How does a small protein grip a surface where greasy and polar chemistry sit side by side? The target, a glutaredoxin domain-containing protein from Hanseniaspora, presents a strand with aromatic side chains beside helices bearing amides and lysines. A binder must cover the nonpolar parts while replacing the hydrogen bonds that polar groups would otherwise make with water. Every structure and outcome here is a computed prediction, and none comes from an experiment.

The target sequence is MPITYEQAKAEVEQIISSNKLVLFTASWCPDCVYVKEVLTKHDVLDKFFVWELANYEKGSDDFKTYCKVWFEQACGQQNIPLLFTDGVYFGTEHQIRSWEKNDKIEKNINKFFH

The starting minibinder is GRRVSKKEVREFVKDDPEGLEILKEFEEMFGDEDDSTNPLLARLRKYYEKKIASVNREKYRRLDKALLKGDLEEAKRILNQ

Predicted complex (target, then binder):
């Protein structure tokens, strides 16, 4: 069943508005695997709603294109993984790599929850 | 989009105390080692949505598009209209 851009947009917008932390991923993406592994190591992955692109790939080749368009609009770039807090984009795997290098993963993630 | 430095963003919001606080809080939360200012610009776009969109939705739409592109000169012109 084909999906429209407006349906794809509405779904991702509902997700980022309904969840404090959102991680947009695909299981086949090495950078996404890295982020999940680091967040698991620090016992904070369960604080994220983890969105998985593979759940939608059977629906339409257009869905992936629509997500890229939306990611470009929301984040200024298309590549996953993408991290959101309170409905606003805050980083990619580069942010997680920087926090891991500086031993700040738990501290910074917990700040979002006060 | 055009890469924008943190110095350019600071100059852009220099006369806006709330904008300066957003920049300060971003640096405290996310650090200085960020490769891109797109996350900082996303926070400013949300701030301007709250501040402007209910009063002038078209001005906000134009401002948001300029900030997404990193065109801070155009964004400033729009704010001054």
């Amino acid at each position: 069943m084909p999906i429209t851009y407006e349906q794809a947009k509405a779904e991702v917008e509902q997700i980022i508005s309904s969840n404090k932390l959102v991680l947009f991923t695909a299981s086949w993406c090495p950078d996404c695997v890295y982020v999940k592994e680091v967040l698991t190591k620090h016992d904070v992955l369960d604080k994220f709603f983890v969105w998985e692109l593979a759940n939608y790939e059977k629906g339409s080749d257009d869905f992936k294109t629509y997500c890229k368009v939306w990611f470009e609009q929301a984040c200024g770039q298309q590549n996953i993984p993408l991290l959101f807090t309170d409905g606003v984009y805050f980083g990619t795997e580069h942010q997680i790599r920087s926090w891991e290098k500086n031993d700040k993963i738990e501290k910074n993630i917990n700040k979002f929850f006060h | 989009g055009r890469r924008v430095s943190k110095k350019e963003v600071r100059e852009f919001v220099k006369d806006d105390p709330e904008g300066l606080e957003i920049l300060k809080e971003f640096e405290e939360m996310f650090g200085d080692e960020d490769d891109s200012t797109n996350p900082l610009l996303a926070r400013l776009r949300k701030y301007y949505e709250k501040k402007i969109a209910s009063v002038n939705r078209e001005k906000y739409r134009r401002l948001d598009k300029a900030l997404l592109k990193g065109d801070l000169e155009e964004a400033k012109r729009i704010l001054n209209q």

Below, residues numbered up to 68 are the binder's, and those from 72 upward are the target's. Each variant is compared with the parent, the best design so far.

What happens with R43V, R45S and L68N? The variant is a far poorer predicted binder, with no reliable placement on the target. In the parent, R43 on helix 3 grazes T85 and V88, R45 hydrogen bonds to the Q73 backbone, and L68 on helix 4 rests against Q73. Serine probably cannot match arginine's reach.

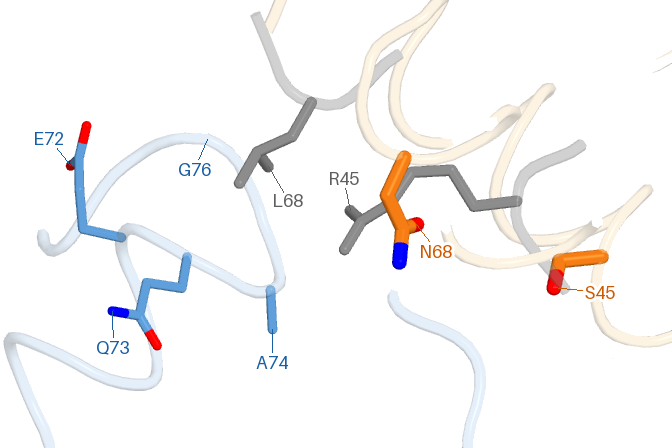
L68N and R45S are shown near target E72, Q73 and G76, with old side chains gray, new ones orange and target residues blue. Each close-up shows one of several predicted models, with close polar atoms joined by dashes; a bond that most other predictions lack is treated as absent in the text.

How do P39D, R45E and L68Y fare? They are predicted to be severely damaging, and the docking becomes uncertain. P39 on helix 3 normally lies against the target's Y89 and F90, an awkward place to bury a charge. Glutamate also cannot donate R45's hydrogen bond.

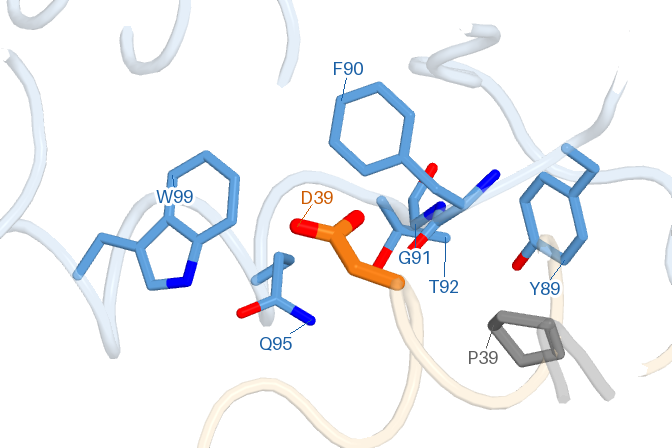
P39D is laid onto the parent's pose near target Y89, F90 and G91.

What about F30V, S36H and R43N? This combination is predicted to be advantageous and becomes the parent. On helix 2, V30 gives up phenylalanine's contact with F112, keeps F90, Q95 and W99, and adds a backbone hydrogen bond to W99. In the loop, H36 meets H94 where serine had no steady partner, while N43 bonds to the Y89 backbone.

The binder's F26 and M29 now reach F90 and its E28 backbone bonds to K111, although K46 and L68 stop packing on V88 and Q73. Smaller side chains may let the binder settle differently, but no single mutation can take the credit.

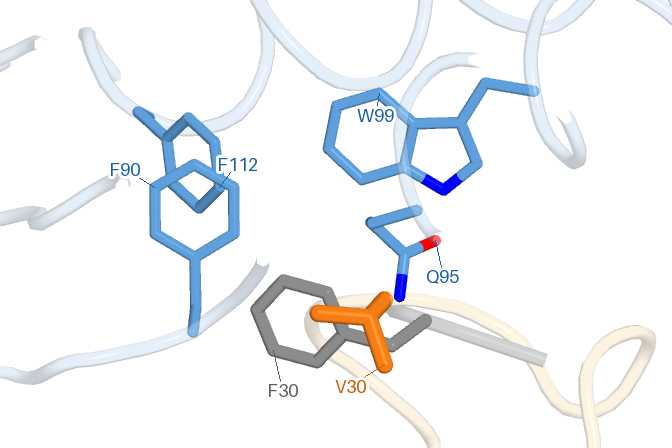
F30V is shown with target F90, Q95, W99 and F112.

Where do K46V, D64S and L68A lead? They give a much poorer predicted binder, which cannot be placed with confidence. K46 only brushes G87, D64 brushes Q73, and L68 brushes E72 and G76, so these contacts do not explain the loss.

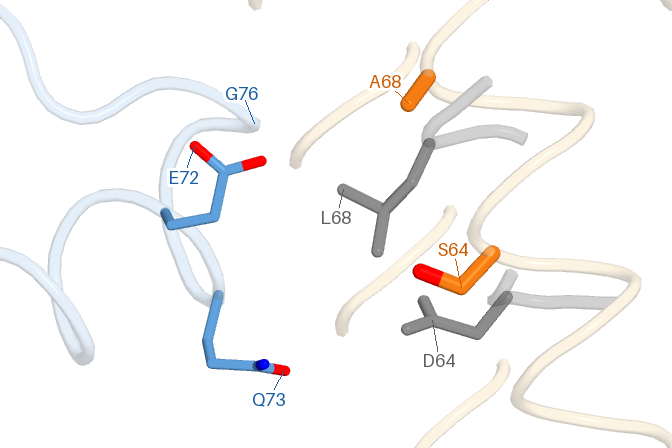
L68A and D64S are shown near target E72, Q73 and G76.

What comes of K6L, E28L and D35I? The result is a better predicted binder, and it is carried forward as the parent. Position 6 on helix 1 and position 35 in the loop have no steady target contact before or after, and L28 keeps the backbone bond to K111. The neighbouring D34, however, gains a backbone bond to Q95, packing on W99 and a hydrogen bond to N102, while N38 loses its packing on Y89. The benefit may be indirect, through the loop's shape.

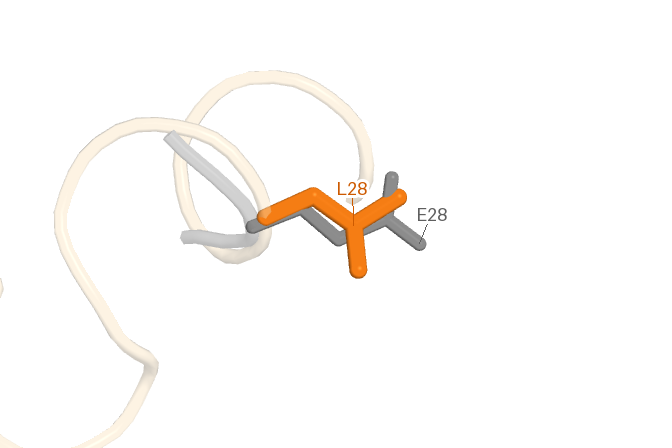
E28L is shown with no target residue close enough to draw.

What do V30I, E33W and D34P do? Together they are predicted to be heavily damaging. The loop's E33 and D34 both form salt bridges with the target's K104, whereas W33 merely skims S98 and N102, and P34 skims S98. I30 keeps F90 and W99 but loses Q95 and the backbone bond. Removing both acids plausibly unfastens the loop.

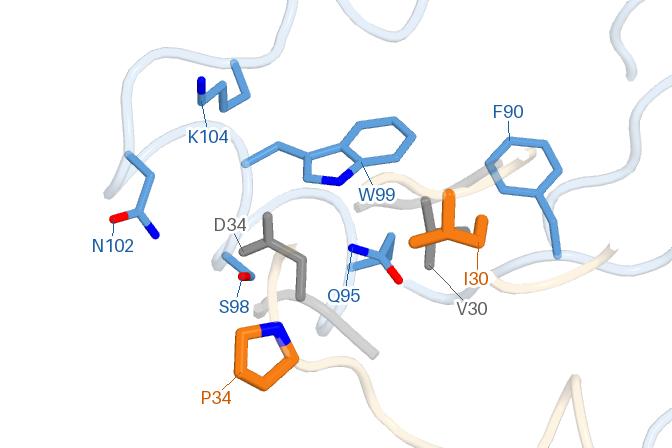
V30I and D34P are shown with target F90, Q95, S98, W99 and K104.

And P39L, N43T and L68T? Predicted binding is far poorer, with no dependable pose. The parent's P39 fits against Y89, F90 and G91, and N43 bonds to the Y89 backbone. Leucine may be too bulky for the first role and threonine too short for the second.

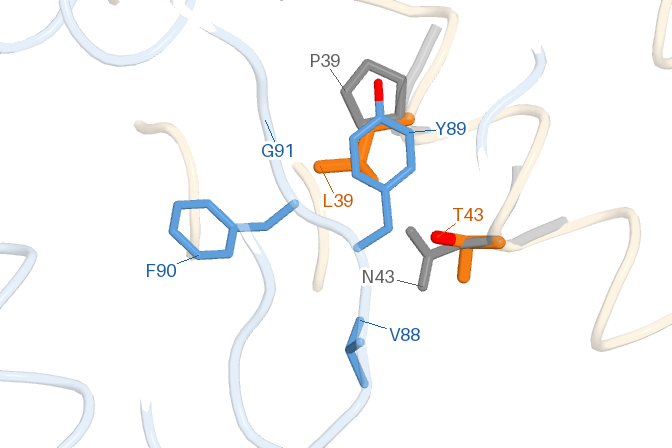
P39L and N43T are laid onto the parent's pose near target V88, Y89, F90 and G91.

How does the binder respond to F26L, E33A and R45M? The predicted damage is large, and no clear arrangement emerges. The mutations remove an aromatic ring from F90, a charge partner from K104 and a hydrogen bond donor from the Q73 backbone. Any of these could matter.

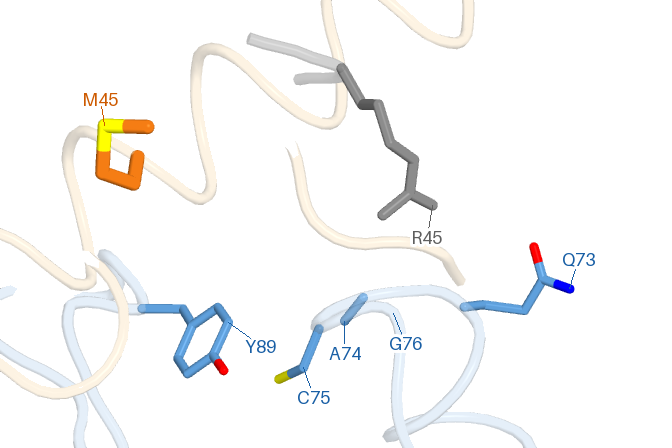
R45M is laid onto the parent's pose near target Q73, C75 and G76.

What follows from M29S, D34N and R45F? This is a much poorer predicted binder, with an unresolved pose. M29 spans the target's nonpolar V88, F90 and F112, which serine is probably too small to cover. Asparagine keeps D34's shape without its charge, and phenylalanine cannot supply R45's hydrogen bond.

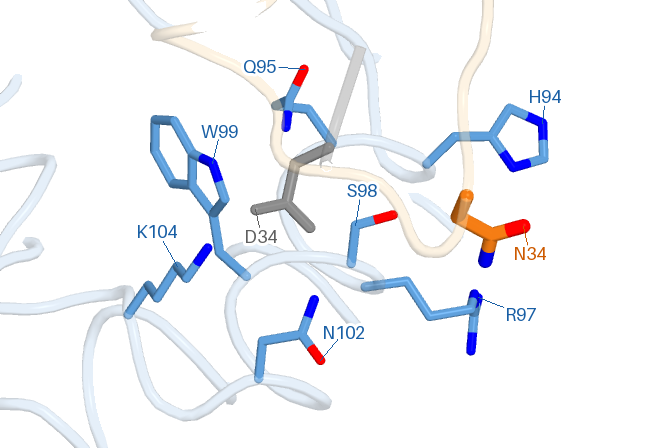
D34N is laid onto the parent's pose near target Q95, S98, W99, N102 and K104.

Now consider E33R, R45E and K46Q: what is the effect? They are predicted to be strongly damaging, leaving the placement in doubt. Arginine at 33 would face K104 with a like charge, and glutamate at 45 would offer no donor to the Q73 backbone. K46 has only a faint contact with G87 to lose.

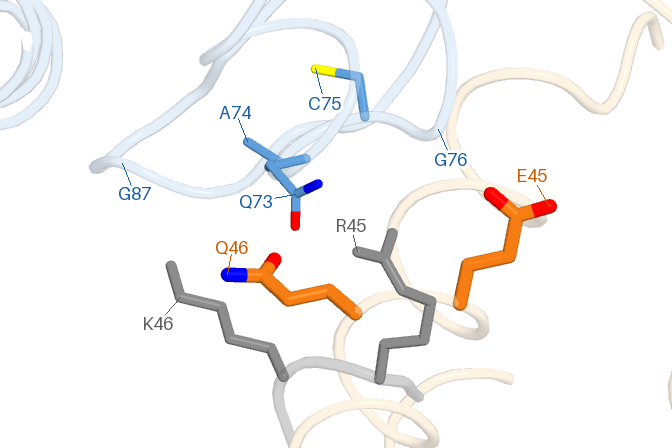
R45E and K46Q are laid onto the parent's pose near target Q73, G76 and G87.

How do L28D, H36Q and L68S compare? The variant is a poorer predicted binder, though the drop is not drastic. D28 retains the backbone bond to K111, and S68 has no steady contact. Q36 still lies against H94 and Q95 but lacks histidine's bond to the H94 backbone. Elsewhere, N38 loses its bonds to C75 and Y89, and R45 its bond to Q73, suggesting that helix 3 loosens.

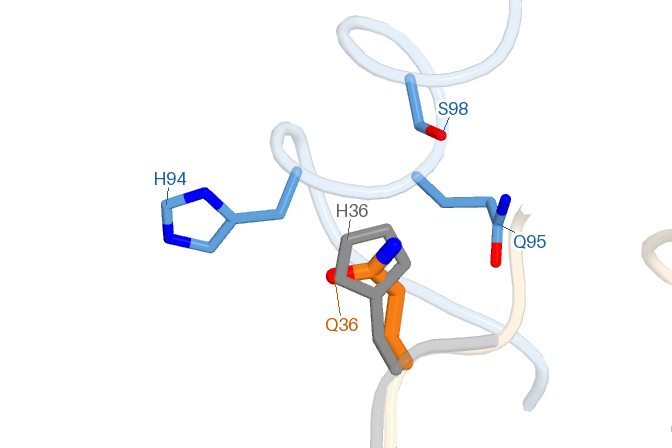
H36Q is shown with target H94, Q95 and S98.

What of M29F, V30L and E33G? The set is predicted to be very damaging, and the model finds no convincing fit. Positions 29 and 30 stay hydrophobic, but their new shapes may suit the surface around F90 less well. Glycine also removes E33's salt bridge and could make the loop floppier.

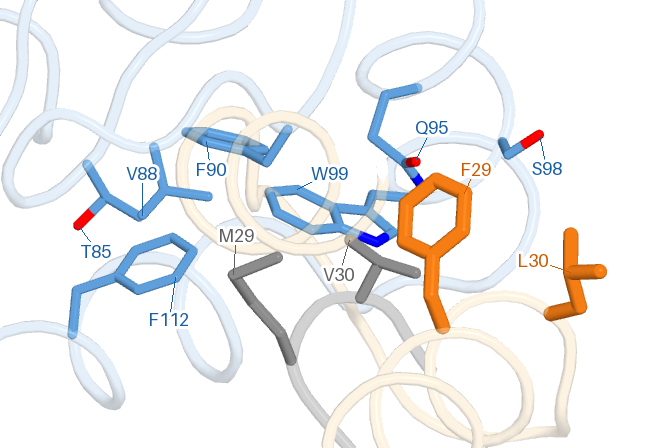
V30L and M29F are laid onto the parent's pose near target V88, F90, W99 and F112.

What do we see with M29Y, V30I and E33S? Predicted binding falls sharply. Y29 retains only F112 of methionine's partners. I30 keeps F90 and the W99 backbone bond but loses Q95, and S33 trades the K104 salt bridge for a hydrogen bond. A rigid ring at 29 may follow this surface less well than a flexible chain.

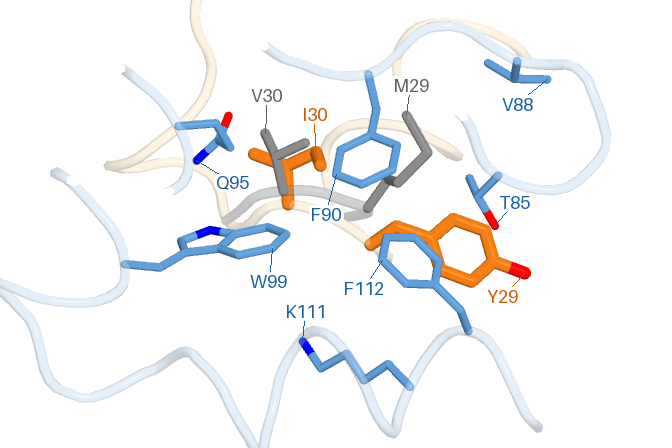
V30I and M29Y are shown with target V88, F90, W99 and F112.

How do M29R, N38R and A42L turn out? They make a far poorer predicted binder, and the pose shifts. R29 keeps V88 and bonds to the D86 backbone but leaves F90 and F112. On helix 3, R38 forfeits asparagine's bonds to C75 and Y89, while L42 adds G76 to alanine's contacts with those same residues. The loop gains bonds, including a salt bridge from E33 to K107, but these apparently cannot offset the losses, which include F26's contact with F90.

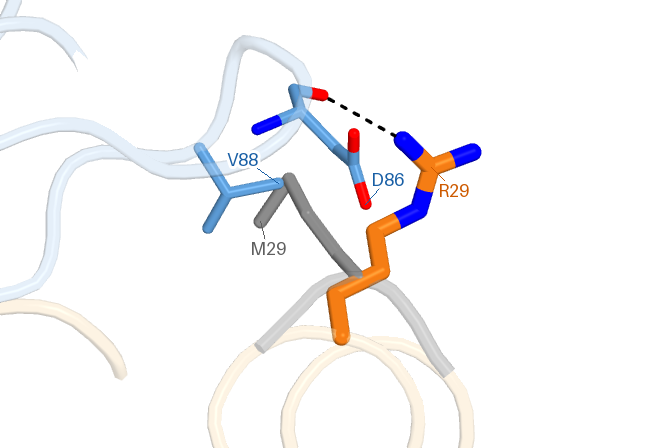
M29R is shown near target D86 and V88, with the old binder laid onto the new pose.

What is the outcome of L28Q, D34S and K46N? Substantial damage is predicted. Q28 preserves the backbone bond to K111, and N46 loses only a glancing contact. S34, though, barely reaches Q95 and S98, where aspartate also engages W99, N102 and K104. That makes it the likeliest cause, although F26, H36 and N38 lose contacts too.

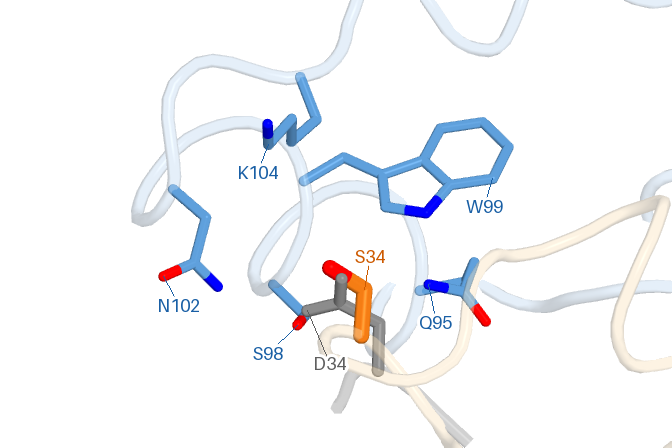
D34S is shown with target Q95, S98, W99, N102 and K104.

Suppose we make E33Q, D34E and P39S: what then? The variant is a much poorer predicted binder, without a trustworthy pose. Glutamine neutralizes one partner of K104, and glutamate lengthens the other, perhaps misplacing its charge. Serine offers Y89 and F90 less nonpolar surface than proline.

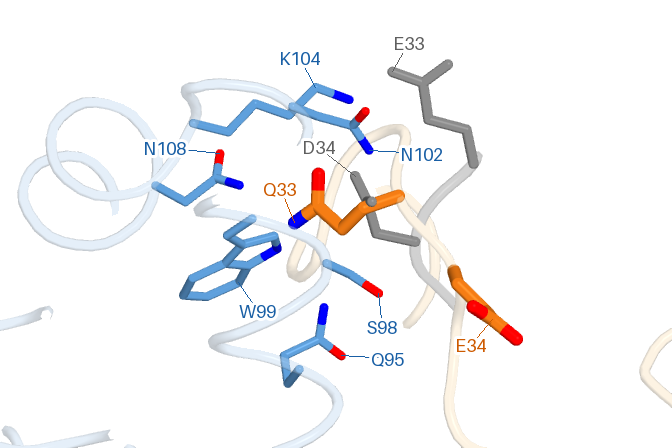
D34E and E33Q are laid onto the parent's pose near target S98, N102 and K104.

What results from L28E, N38W and A42F? These are predicted to be highly damaging, and the binder moves. E28 loses the K111 bond, W38 abandons C75 and Y89 for H94, and F42 holds C75 and G76 but not Y89. Despite new loop contacts, M29 leaves F90 and F112. The large rings may be levering the binder out of position.

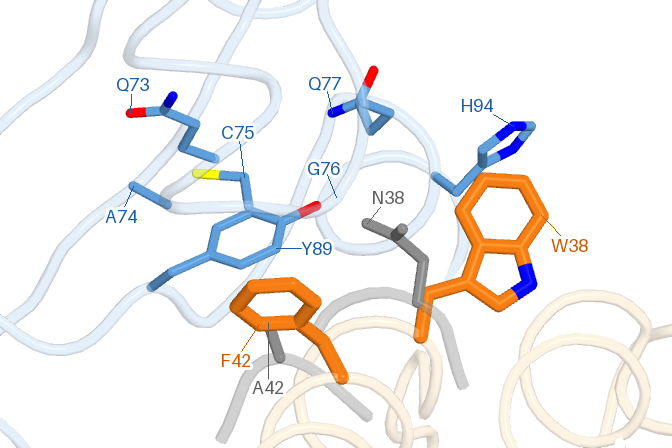
A42F and N38W are shown with target C75, G76, Y89 and H94.

And what about V30D, H36Y and L68E? Predicted binding is far poorer, and the orientation is uncertain. Aspartate would put a charge where valine packs against F90, and tyrosine may not reproduce histidine's bond to the H94 backbone. L68 contributes little direct contact.

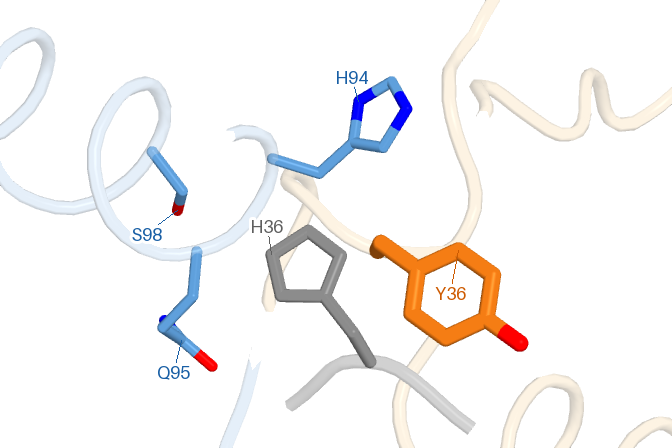
H36Y is shown near target H94, Q95 and S98.

How do M29W, R45Q and D64T perform? They too are predicted to be severely damaging, with no settled pose. Tryptophan may crowd methionine's place among V88, F90 and F112, and glutamine may fall short of the Q73 backbone. D64 only grazes Q73.

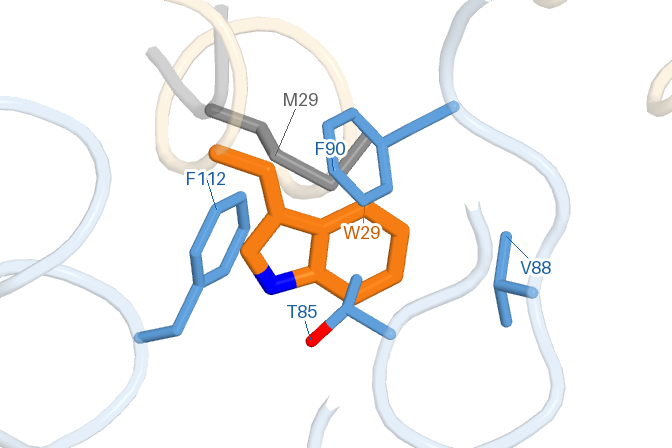
M29W is shown near target V88, F90 and F112.

The best design overall carries F30V, S36H and R43N together with K6L, E28L and D35I. It is a far better predicted binder than the start, with a confidently modelled interface.

Its sequence is GRRVSLKEVREFVKDDPEGLEILKEFELMVGDEDIHTNPLLANLRKYYEKKIASVNREKYRRLDKALLKGDLEEAKRILNQ

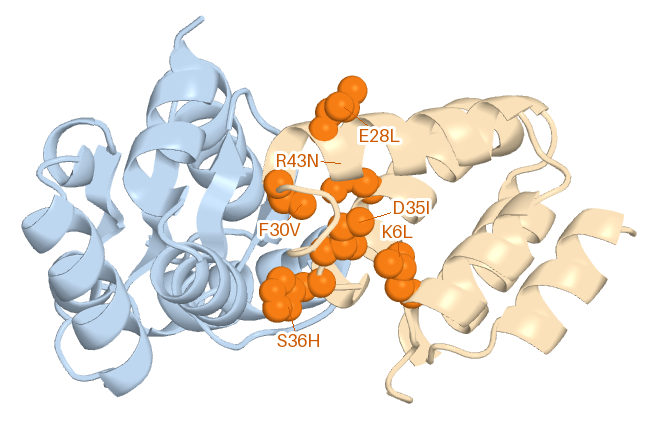
The final complex is shown with the target pale blue, the binder pale orange and the side chains that differ from the start as orange spheres.

So what does this target want? Because mutations always come in groups, preferences at individual positions are inferences. The predictions favor nonpolar cover centred on the target's F90, supplied by aromatic F26, flexible M29, compact V30 and P39. In the binder's loop, they favor acidic E33 and D34 facing K104, with D34 also bonding to N102 and H36 set against H94 and Q95. On helix 3, they favor a small A42 and hydrogen bonding side chains: N38 to C75 and Y89, N43 to the Y89 backbone, and the long R45 to the Q73 backbone.

The predictions argue against charges at 29, 30 or 39, large rings at 29, extra bulk at 38 and 42, and replacing the loop's acids or R45.